# Fitting an antibody to a mycobacterial AMP-dependent synthetase/ligase domain

How does an antibody grip a surface where oily side chains sit beside charges of both signs? Covering a hydrophobic patch is favourable, but burying a charge or a backbone polar group without a partner is costly. That was the problem posed by this site on an AMP-dependent synthetase/ligase domain-containing protein from an unclassified Mycobacterium.

Here was the target sequence: MLLIHDIAANNARRYPNKIALIDGDRRHSWSQLDDRARRLANVLLDRGLQAGDRVVVIARNCIEWPEISFGLSYAGLVAIPVNIRLAPDEVVHIVDDSGARAAIVHGDQFDRFAVPLV

And here was the starting binder, an antibody Fv: VH: QVQLVQSGAEVKETGESLNISCKVSGNSSTAFYTSWVRQMPGNGLEWMGRILPGRSLINYRPSFQGHVTISADKSTSTAYLQWRSLKASDTAMYYCARPEGSGLNFGDSDFYSIIWGQGTMVTVSS VL: EIVMTQSPLTLPVTPGAPASISCRSSQSVDVLGYYIELDWYLQKPGQSPQLLIYLVSNRASGVPDRFSGSGSGTDFTLKISRVEAEDVGVYYCMQRLDPPDFGQGTRLEIK

Folding the sequences together gives this model.
């Protein structure tokens, strides 16, 4: 069975320098994308998340989405993408209903959601 | 409180095998890494590797891979560091360490710490 | 591997004076551009290491507020606003990515 993160691992091994993602001026080769995904997985595992734990994701569509997807796959975690247009109290409700064990709040959304999700 | 209790000091000769242990006492979860750290006499700390028992994940610093084996027994909450054949350069203090608490912003307490064992001194004579 | 470099390696300080220890990584140690797994540890003479600071700037439980951490990118700093005799020991920075690595250590001494 091919897991989502196997795409990153296999391409980083076979084509380390090939550009995998372009977002405006930002580019990641497969080796960079794989490294970034593994870093994220490592942080999540270091925080004691167990396989199958759900993680809420609050992020714009950006170069980080594949990084987040691969990272959660490496850690054996389940992504729950959340619409960034929702109010913080609506997001808290989703977190409570889903039983999510963590959230990833990317960049410009951090200040908006960090306090309610803490 | 959670504590890491390491096995006692060892005096060995070159070529002998050795297995030292690190037992978690108190309430504990298999969801946290236990790391091994070497400190050679008069030197700084060197991260050697770690194990996450709940996922059967083991990572080594490349310089230690093949020289030591890290393992764990989930039923006894004990991590192990093993040599098949000791060298004089293995003379060092060995610590285990693991996180306690998550420091996560989700429903956890705001507690986060790293718990260290008391150390196991290994002396290898040639 | 990400190499961690500390300076100074030895830091003599007058009691009550401030102290500052620098730590530099050979590459960025962030996750997603802002989660930074950068710790500071103190090893007092004859003791196991103990966590002082995690995630760059968060004090661990029981650590006095005279200790503070800061930094971003590849440059990180531990500061002690007023050094006390009990602060003697070796200070290590550590990045916790894969593989984790410690700096060489900074031995803080009282003059």
């Amino acid at each position: 069975m091919l897991l989502i993160h196997d795409i990153a691992a296999n391409n980083a091994r076979r084509y380390p320098n090939k550009i995998a993602l372009i977002d405006g001026d930002r580019r990641h080769s497969w080796s960079q994308l794989d490294d970034r995904a593994r870093r994220l997985a490592n942080v999540l595992l270091d925080r004691g998340l167990q396989a199958g734990d759900r993680v809420v994701v609050i992020a714009r569509n950006c170069i980080e989405w594949p990084e987040i997807s691969f990272g959660l796959s490496y850690a054996g975690l389940v992504a729950i993408p959340v619409n960034i247009r929702l109010a913080p109290d609506e997001v808290v409700h989703i977190v409570d209903d889903s039983g999510a064990r963590a959230a990833i709040v990317h960049g410009d959304q951090f200040d908006r959601f960090a306090v309610p999700l803490v | 409180q959670v504590q890491l209790v390491q096995s006692g000091a060892e005096v060995k000769e070159t070529g002998e095998s050795l297995n030292i242990s690190c037992k978690v006492s108190g309430n504990s979860s298999t969801a946290f890494y236990t790391s091994w750290v070497r400190q050679m006499p008069g030197n700084g700390l060197e991260w050697m590797g770690r194990i996450l028992p709940g996922r059967s994940l083991i990572n080594y610093r490349p310089s230690f891979q093949g020289h030591v084996t890290i393992s764990a027994d989930k039923s006894t909450s004990t991590a192990y560091l093993q040599w098949r054949s000791l060298k004089a350069s293995d003379t060092a203090m060995y610590y285990c360490a693991r996180p306690e608490g998550s420091g996560l912003n989700f429903g956890d307490s705001d507690f986060y710490s790293i718990i260290w064992g008391q150390g196991t001194m290994v002396t290898v004579s040639s | 591997e990400i190499v961690m470099t500390q300076s100074p390696l030895t830091l003599p300080v007058t009691p009550g004076a401030p102290a500052s220890i620098s730590c530099r990584s050979s590459q960025s140690v962030d996750v997603l551009g802002y989660y930074i797994e950068l710790d500071w540890y103190l090893q007092k003479p004859g003791q196991s290491p103990q966590l002082l600071i995690y995630l760059v700037s968060n004090r661990a439980s029981g650590v006095p507020d005279r200790f503070s951490g800061s930094g971003s990118g590849t440059d990180f700093t531990l500061k002690i606003s007023r050094v006390e005799a009990e602060d003697v020991g070796v200070y290590y920075c550590m990045q916790r990515l894969d593989p984790p690595d410690f700096g060489q250590g900074t031995r803080l001494e009282i003059k």

Keep in mind that every structure and binding outcome here was computationally predicted, and none was measured in an experiment. I'll mark heavy-chain residues H: and light-chain residues L:, leaving target residues without a prefix. Numbering runs sequentially along each chain, with no antibody scheme. Each edit was made on the best design so far, the current lead, and compared with it.

## 1. H:R50L

We began in CDR-H2 with H:R50L, which was predicted to weaken binding severely. The arginine had hydrogen-bonded to target N42. Leucine's shorter, nonpolar side chain could not do that, so the missing bond may have mattered. But the variant could not be placed reliably on the target, which left that explanation tentative. We kept the starting design.

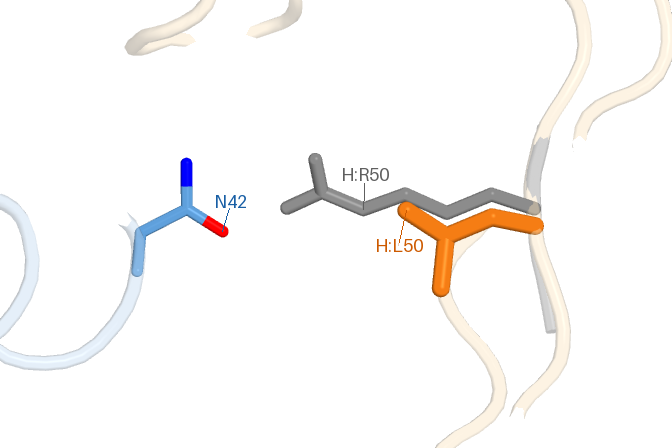
H:R50L near target N42, with the variant laid onto the earlier pose, the old side chain in gray, the new in orange and the target in blue. The close-ups each come from a single predicted structure, whose polar contacts are dashed; the discussion ignores those that don't recur across predictions.

## 2. L:Q27S

In CDR-L1, L:Q27S was predicted to be tolerated, leaving binding about the same. The glutamine had made a hydrogen bond to target R39, whereas the shorter serine found no lasting partner. That bond was perhaps dispensable because the backbones of L:S28 and L:D30 also held R39. The edit was not kept.

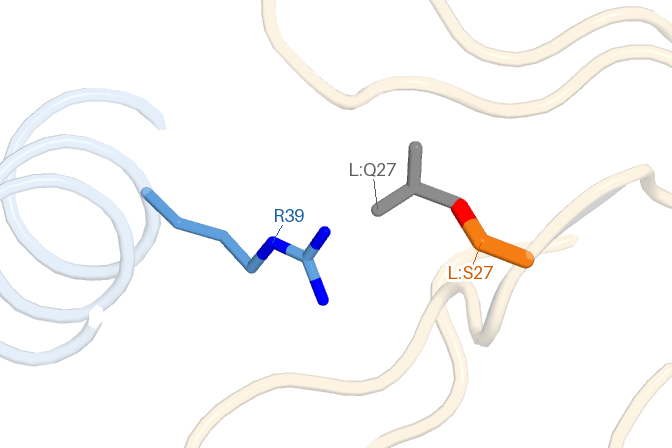
L:Q27S beside target R39.

## 3. H:F111P

H:F111P, in CDR-H3, gave a better predicted binder. Neither the phenylalanine nor the proline touched the target consistently in this comparison, and elsewhere L:L32 lost its packing against target E64, so the contacts did not explain the gain. Proline restricts the backbone and might have favoured a useful loop shape. This variant became the current lead.

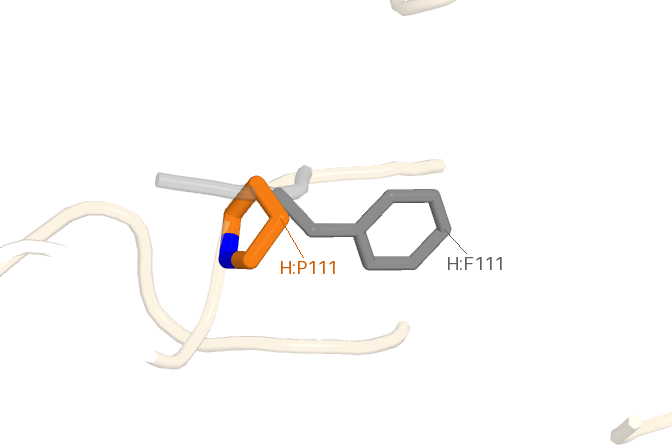
H:F111P, with no target residue near enough to be drawn.

## 4. L:L97F

Enlarging a CDR-L3 side chain with L:L97F was predicted to impair binding. Both leucine and phenylalanine lay against target R39. Around them, L:L32 regained target E64 and L:Q27 lost its hydrogen bond to R39. Since that bond had already looked dispensable, a likelier cause was that the rigid ring fitted less comfortably beside the arginine. Leucine stayed.

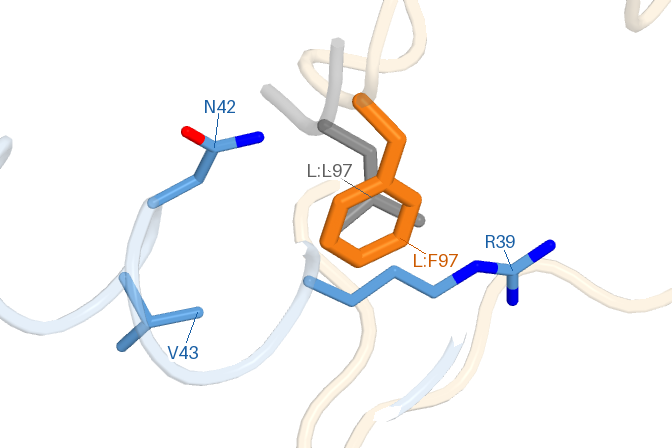
L:L97F with target R39, N42 and V43.

## 5. H:R55K

H:R55K conserved a positive charge in CDR-H2 and produced a far poorer predicted binder. Arginine had hydrogen-bonded to the backbone of target L49 and A75 while resting against Q50 and A51. Lysine kept only the A51 contact. H:L52 also came off target L45, although H:L104 picked up L49.

Charge alone was apparently not enough. Arginine's flat guanidinium group can donate hydrogen bonds across a wider span than lysine's amine, which probably let it bridge separate target loops. We retained it.

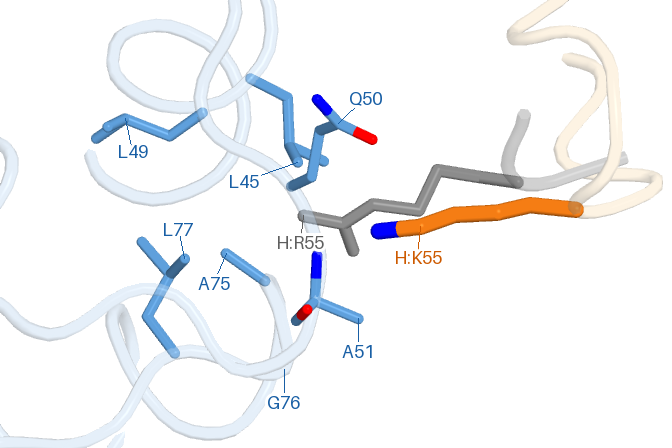
H:R55K among target L45, L49, Q50, A51, A75, G76 and L77.

## 6. H:N105V

Back in CDR-H3, H:N105V was predicted to strengthen binding. In the current lead the asparagine had no persistent contact, whereas valine settled against target V118. Next door, H:L104 formed a backbone-to-backbone hydrogen bond with target A103, and H:F106 gained packing against V43. Farther off, H:L57 reached target L45. In exchange, H:S102 and H:Y112 lost contacts with target R47, and H:A31 left Q50.

Valine is hydrophobic and favours an extended backbone, so it plausibly both suited V118 and helped align the loop with the target's strand. The edit joined H:F111P in the current lead.

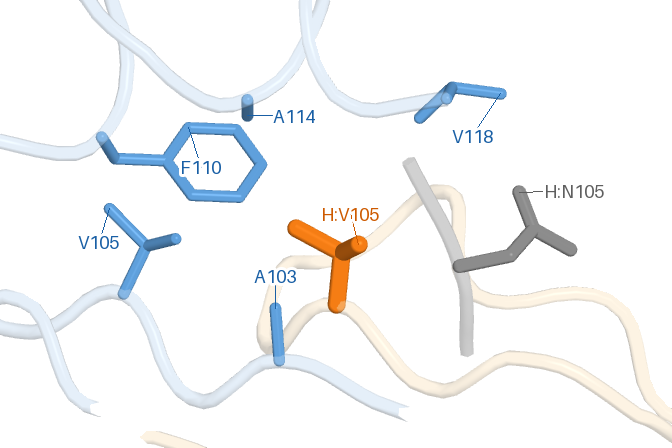
H:N105V with target A103, V105, F110, A114 and V118, the old binder laid onto the new pose.

## 7. L:L32E

L:L32E put a negative charge into CDR-L1 and was predicted to be highly damaging. Leucine had nestled among target L40, E67, I68 and H106. Glutamate instead formed salt bridges with target R36 and R39, and the antibody shifted. Some contacts appeared elsewhere, but H:R50 lost its bond to target N42, and H:R55 lost its hold on L49 and A51.

Notice that new salt bridges did not guarantee a gain. The carboxylate was probably unwelcome in a partly hydrophobic patch that already contained an acid. We discarded the edit.

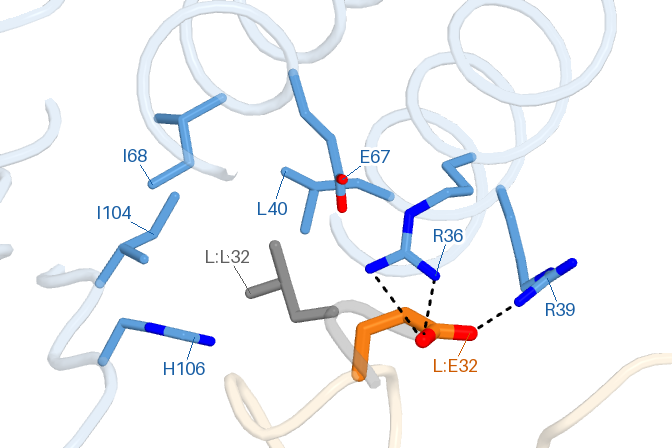
L:L32E with target R36, R39, L40, E67, I68, I104 and H106.

## 8. H:A31P

With H:A31P in CDR-H1, we got a much poorer predicted binder. Alanine had sat against target G48, while proline contacted Q50 instead. H:R55 lost its bond to the backbone of target L49, H:L57 left L45, and the L:R96 backbone lost its bond to N42. Proline's ring may have disturbed a close fit against the glycine, with effects that spread across the interface. Alanine remained.

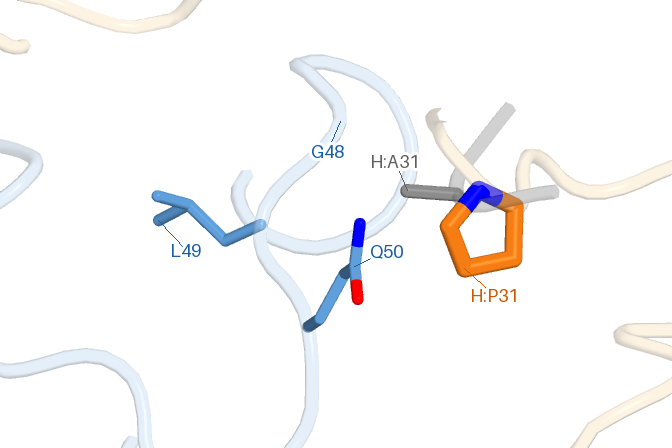
H:A31P beside target G48, L49 and Q50.

## 9. L:Y35I

The CDR-L1 edit L:Y35I was predicted to be roughly neutral. Tyrosine had leaned on target V43, and isoleucine made no regular contact. Meanwhile L:D30 gained a salt bridge with target R39, and H:L57 lost L45. These changes may have balanced, or V43 may have been covered well enough by L:V31, L:E37 and H:F106. The current lead stood.

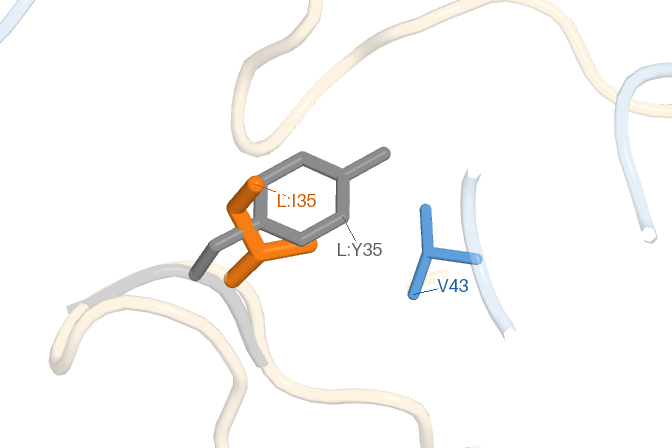
L:Y35I near target V43.

## 10. L:D98L

Removing a CDR-L3 charge through L:D98L was predicted neither to improve nor to impair binding appreciably. Aspartate and leucine each only grazed target N42, which suggested that this side chain contributed little. Again L:D30 gained a salt bridge to target R39 while H:L57 left L45. We did not carry the edit forward.

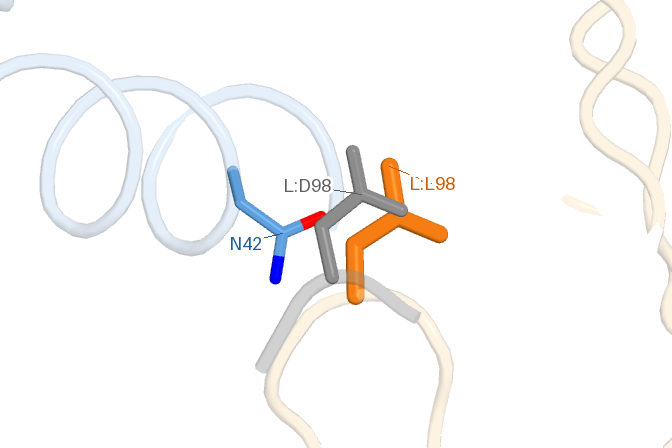
L:D98L near target N42.

## 11. H:F32I

In CDR-H1, H:F32I was predicted to impair binding greatly. Phenylalanine had rested on target G48. Glycine leaves its backbone accessible to a flat ring, and branched isoleucine might have matched that surface poorly or altered the loop's shape. With no trustworthy placement for the variant, its contacts could not settle the matter. Phenylalanine was kept.

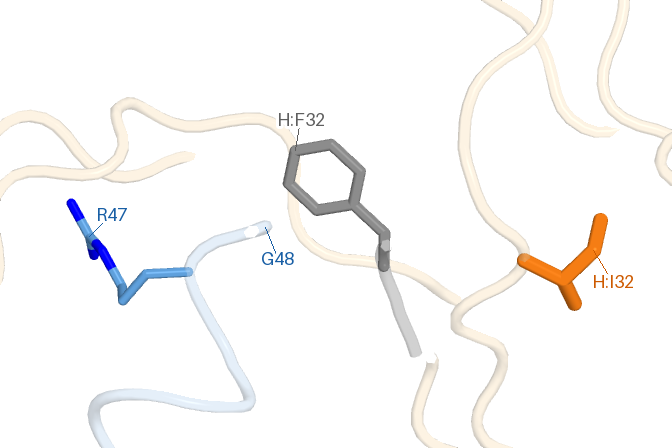
H:F32I with target R47 and G48, the variant laid onto the earlier pose.

## 12. H:Y33V

One position along, H:Y33V was predicted to weaken binding sharply. Tyrosine had packed against target L45, but the smaller valine merely brushed L45, D46 and G48. The antibody moved, making new contacts through H:T30, H:A31 and H:R50. However, H:F32 came off target G48, and the bonds from H:R50 to N42 and from H:R55 to L49 disappeared. The ring's bulk seemed to help position its neighbours, and tyrosine stayed.

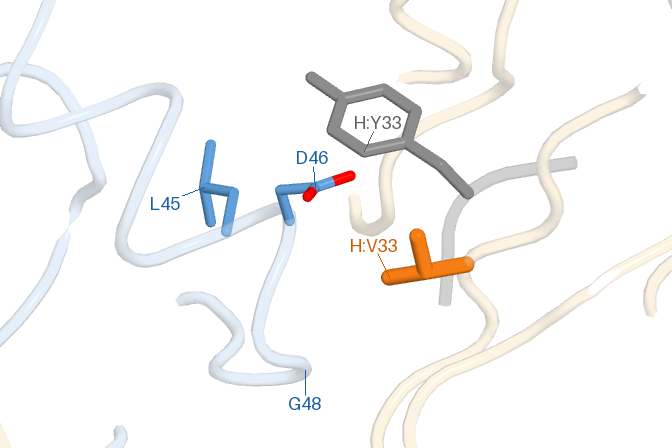
H:Y33V beside target L45, D46 and G48.

## 13. L:Y34N

L:Y34N, in CDR-L1, yielded a poorer predicted binder. Tyrosine had hydrogen-bonded to the backbone of target V105 and lain against H106. Asparagine offered only a hydrogen bond to H106.

There was some compensation, as L:Y35 took over the bond to target V105 and L:E37 replaced H:D110 as the salt-bridge partner of R47. But H:R50 lost N42 and H:L57 lost L45. Tyrosine's combination of reach and aromatic surface was probably hard to replace, and the current lead was unchanged.

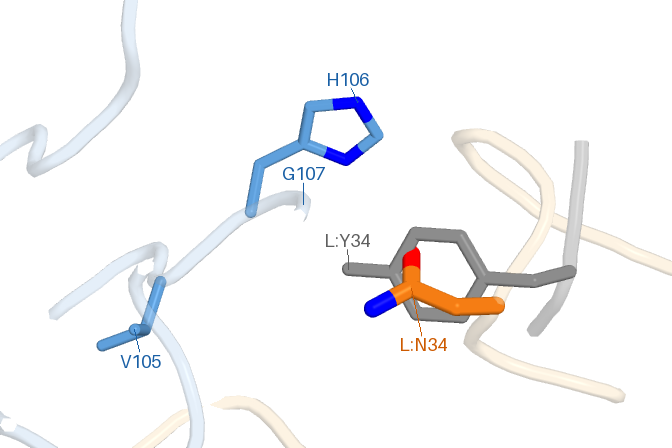
L:Y34N with target V105, H106 and G107.

## 14. H:P99R

Adding a positive charge to CDR-H3 with H:P99R was predicted to be very damaging. Proline had packed against target D46. Arginine made a salt bridge with that aspartate, but also pressed against target R47, bringing like charges together. H:D110 lost its salt bridge to R47, while H:L57 and L:Y35 lost their packing. Repulsion, extra bulk and the loss of proline's rigidity could all have outweighed the new pairing. We left this edit behind.

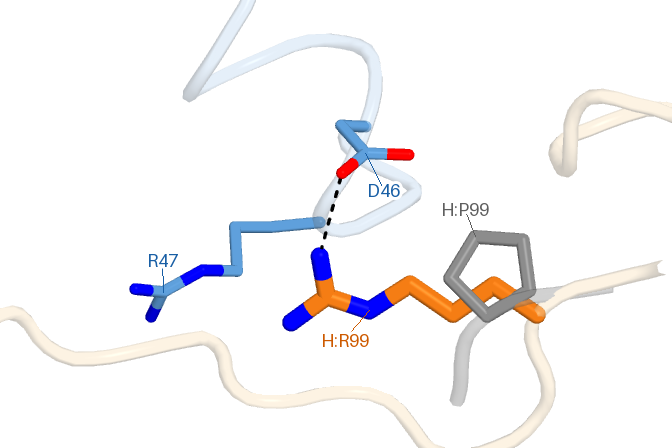
H:P99R beside target D46 and R47.

## The resulting design and the target's preferences

The best design overall carried H:F111P and H:N105V. It was a far better predicted binder than the start, although its interface was modelled with only moderate confidence.

Its sequence was: VH: QVQLVQSGAEVKETGESLNISCKVSGNSSTAFYTSWVRQMPGNGLEWMGRILPGRSLINYRPSFQGHVTISADKSTSTAYLQWRSLKASDTAMYYCARPEGSGLVFGDSDPYSIIWGQGTMVTVSS VL: EIVMTQSPLTLPVTPGAPASISCRSSQSVDVLGYYIELDWYLQKPGQSPQLLIYLVSNRASGVPDRFSGSGSGTDFTLKISRVEAEDVGVYYCMQRLDPPDFGQGTRLEIK

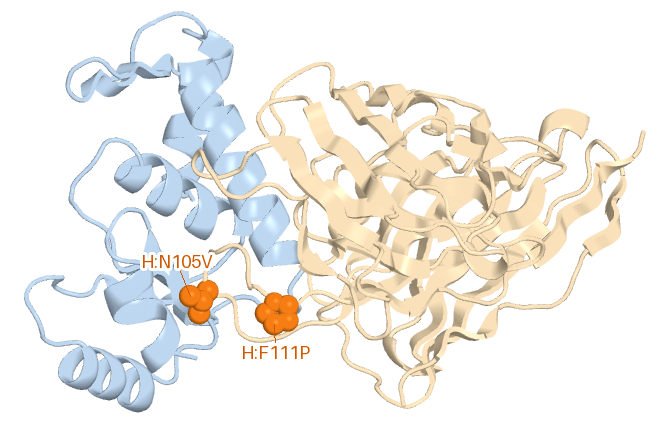
The whole final complex, with the target pale blue, the binder pale orange and the side chains changed by H:F111P and H:N105V as orange spheres.

So what did the predictions favour? Both gains came in CDR-H3. One was a compact hydrophobic residue, H:V105, against target V118. The other was H:P111, whose backbone bonded to target R47 in the final model, though the reason for its benefit stayed uncertain.

Around target L45 and G48, the predictions favoured small H:A31 and aromatic H:F32 and H:Y33. They preferred arginine at H:R50 for target N42, and at H:R55 for the backbone of L49 and A75. In the light chain, they favoured hydrophobic L:L32 against target L40 and I68, aromatic L:Y34 by V105 and H106, and leucine over phenylalanine at L:L97. L:Q27, L:Y35 and L:D98 each tolerated the one replacement tried.

What they argued against was stripping the rings from H:F32, H:Y33 or L:Y34, putting proline in place of H:A31, and treating lysine as a stand-in for H:R55. They also discouraged the charges tried at L:L32 and H:P99, where a new salt bridge came at the expense of the surrounding fit.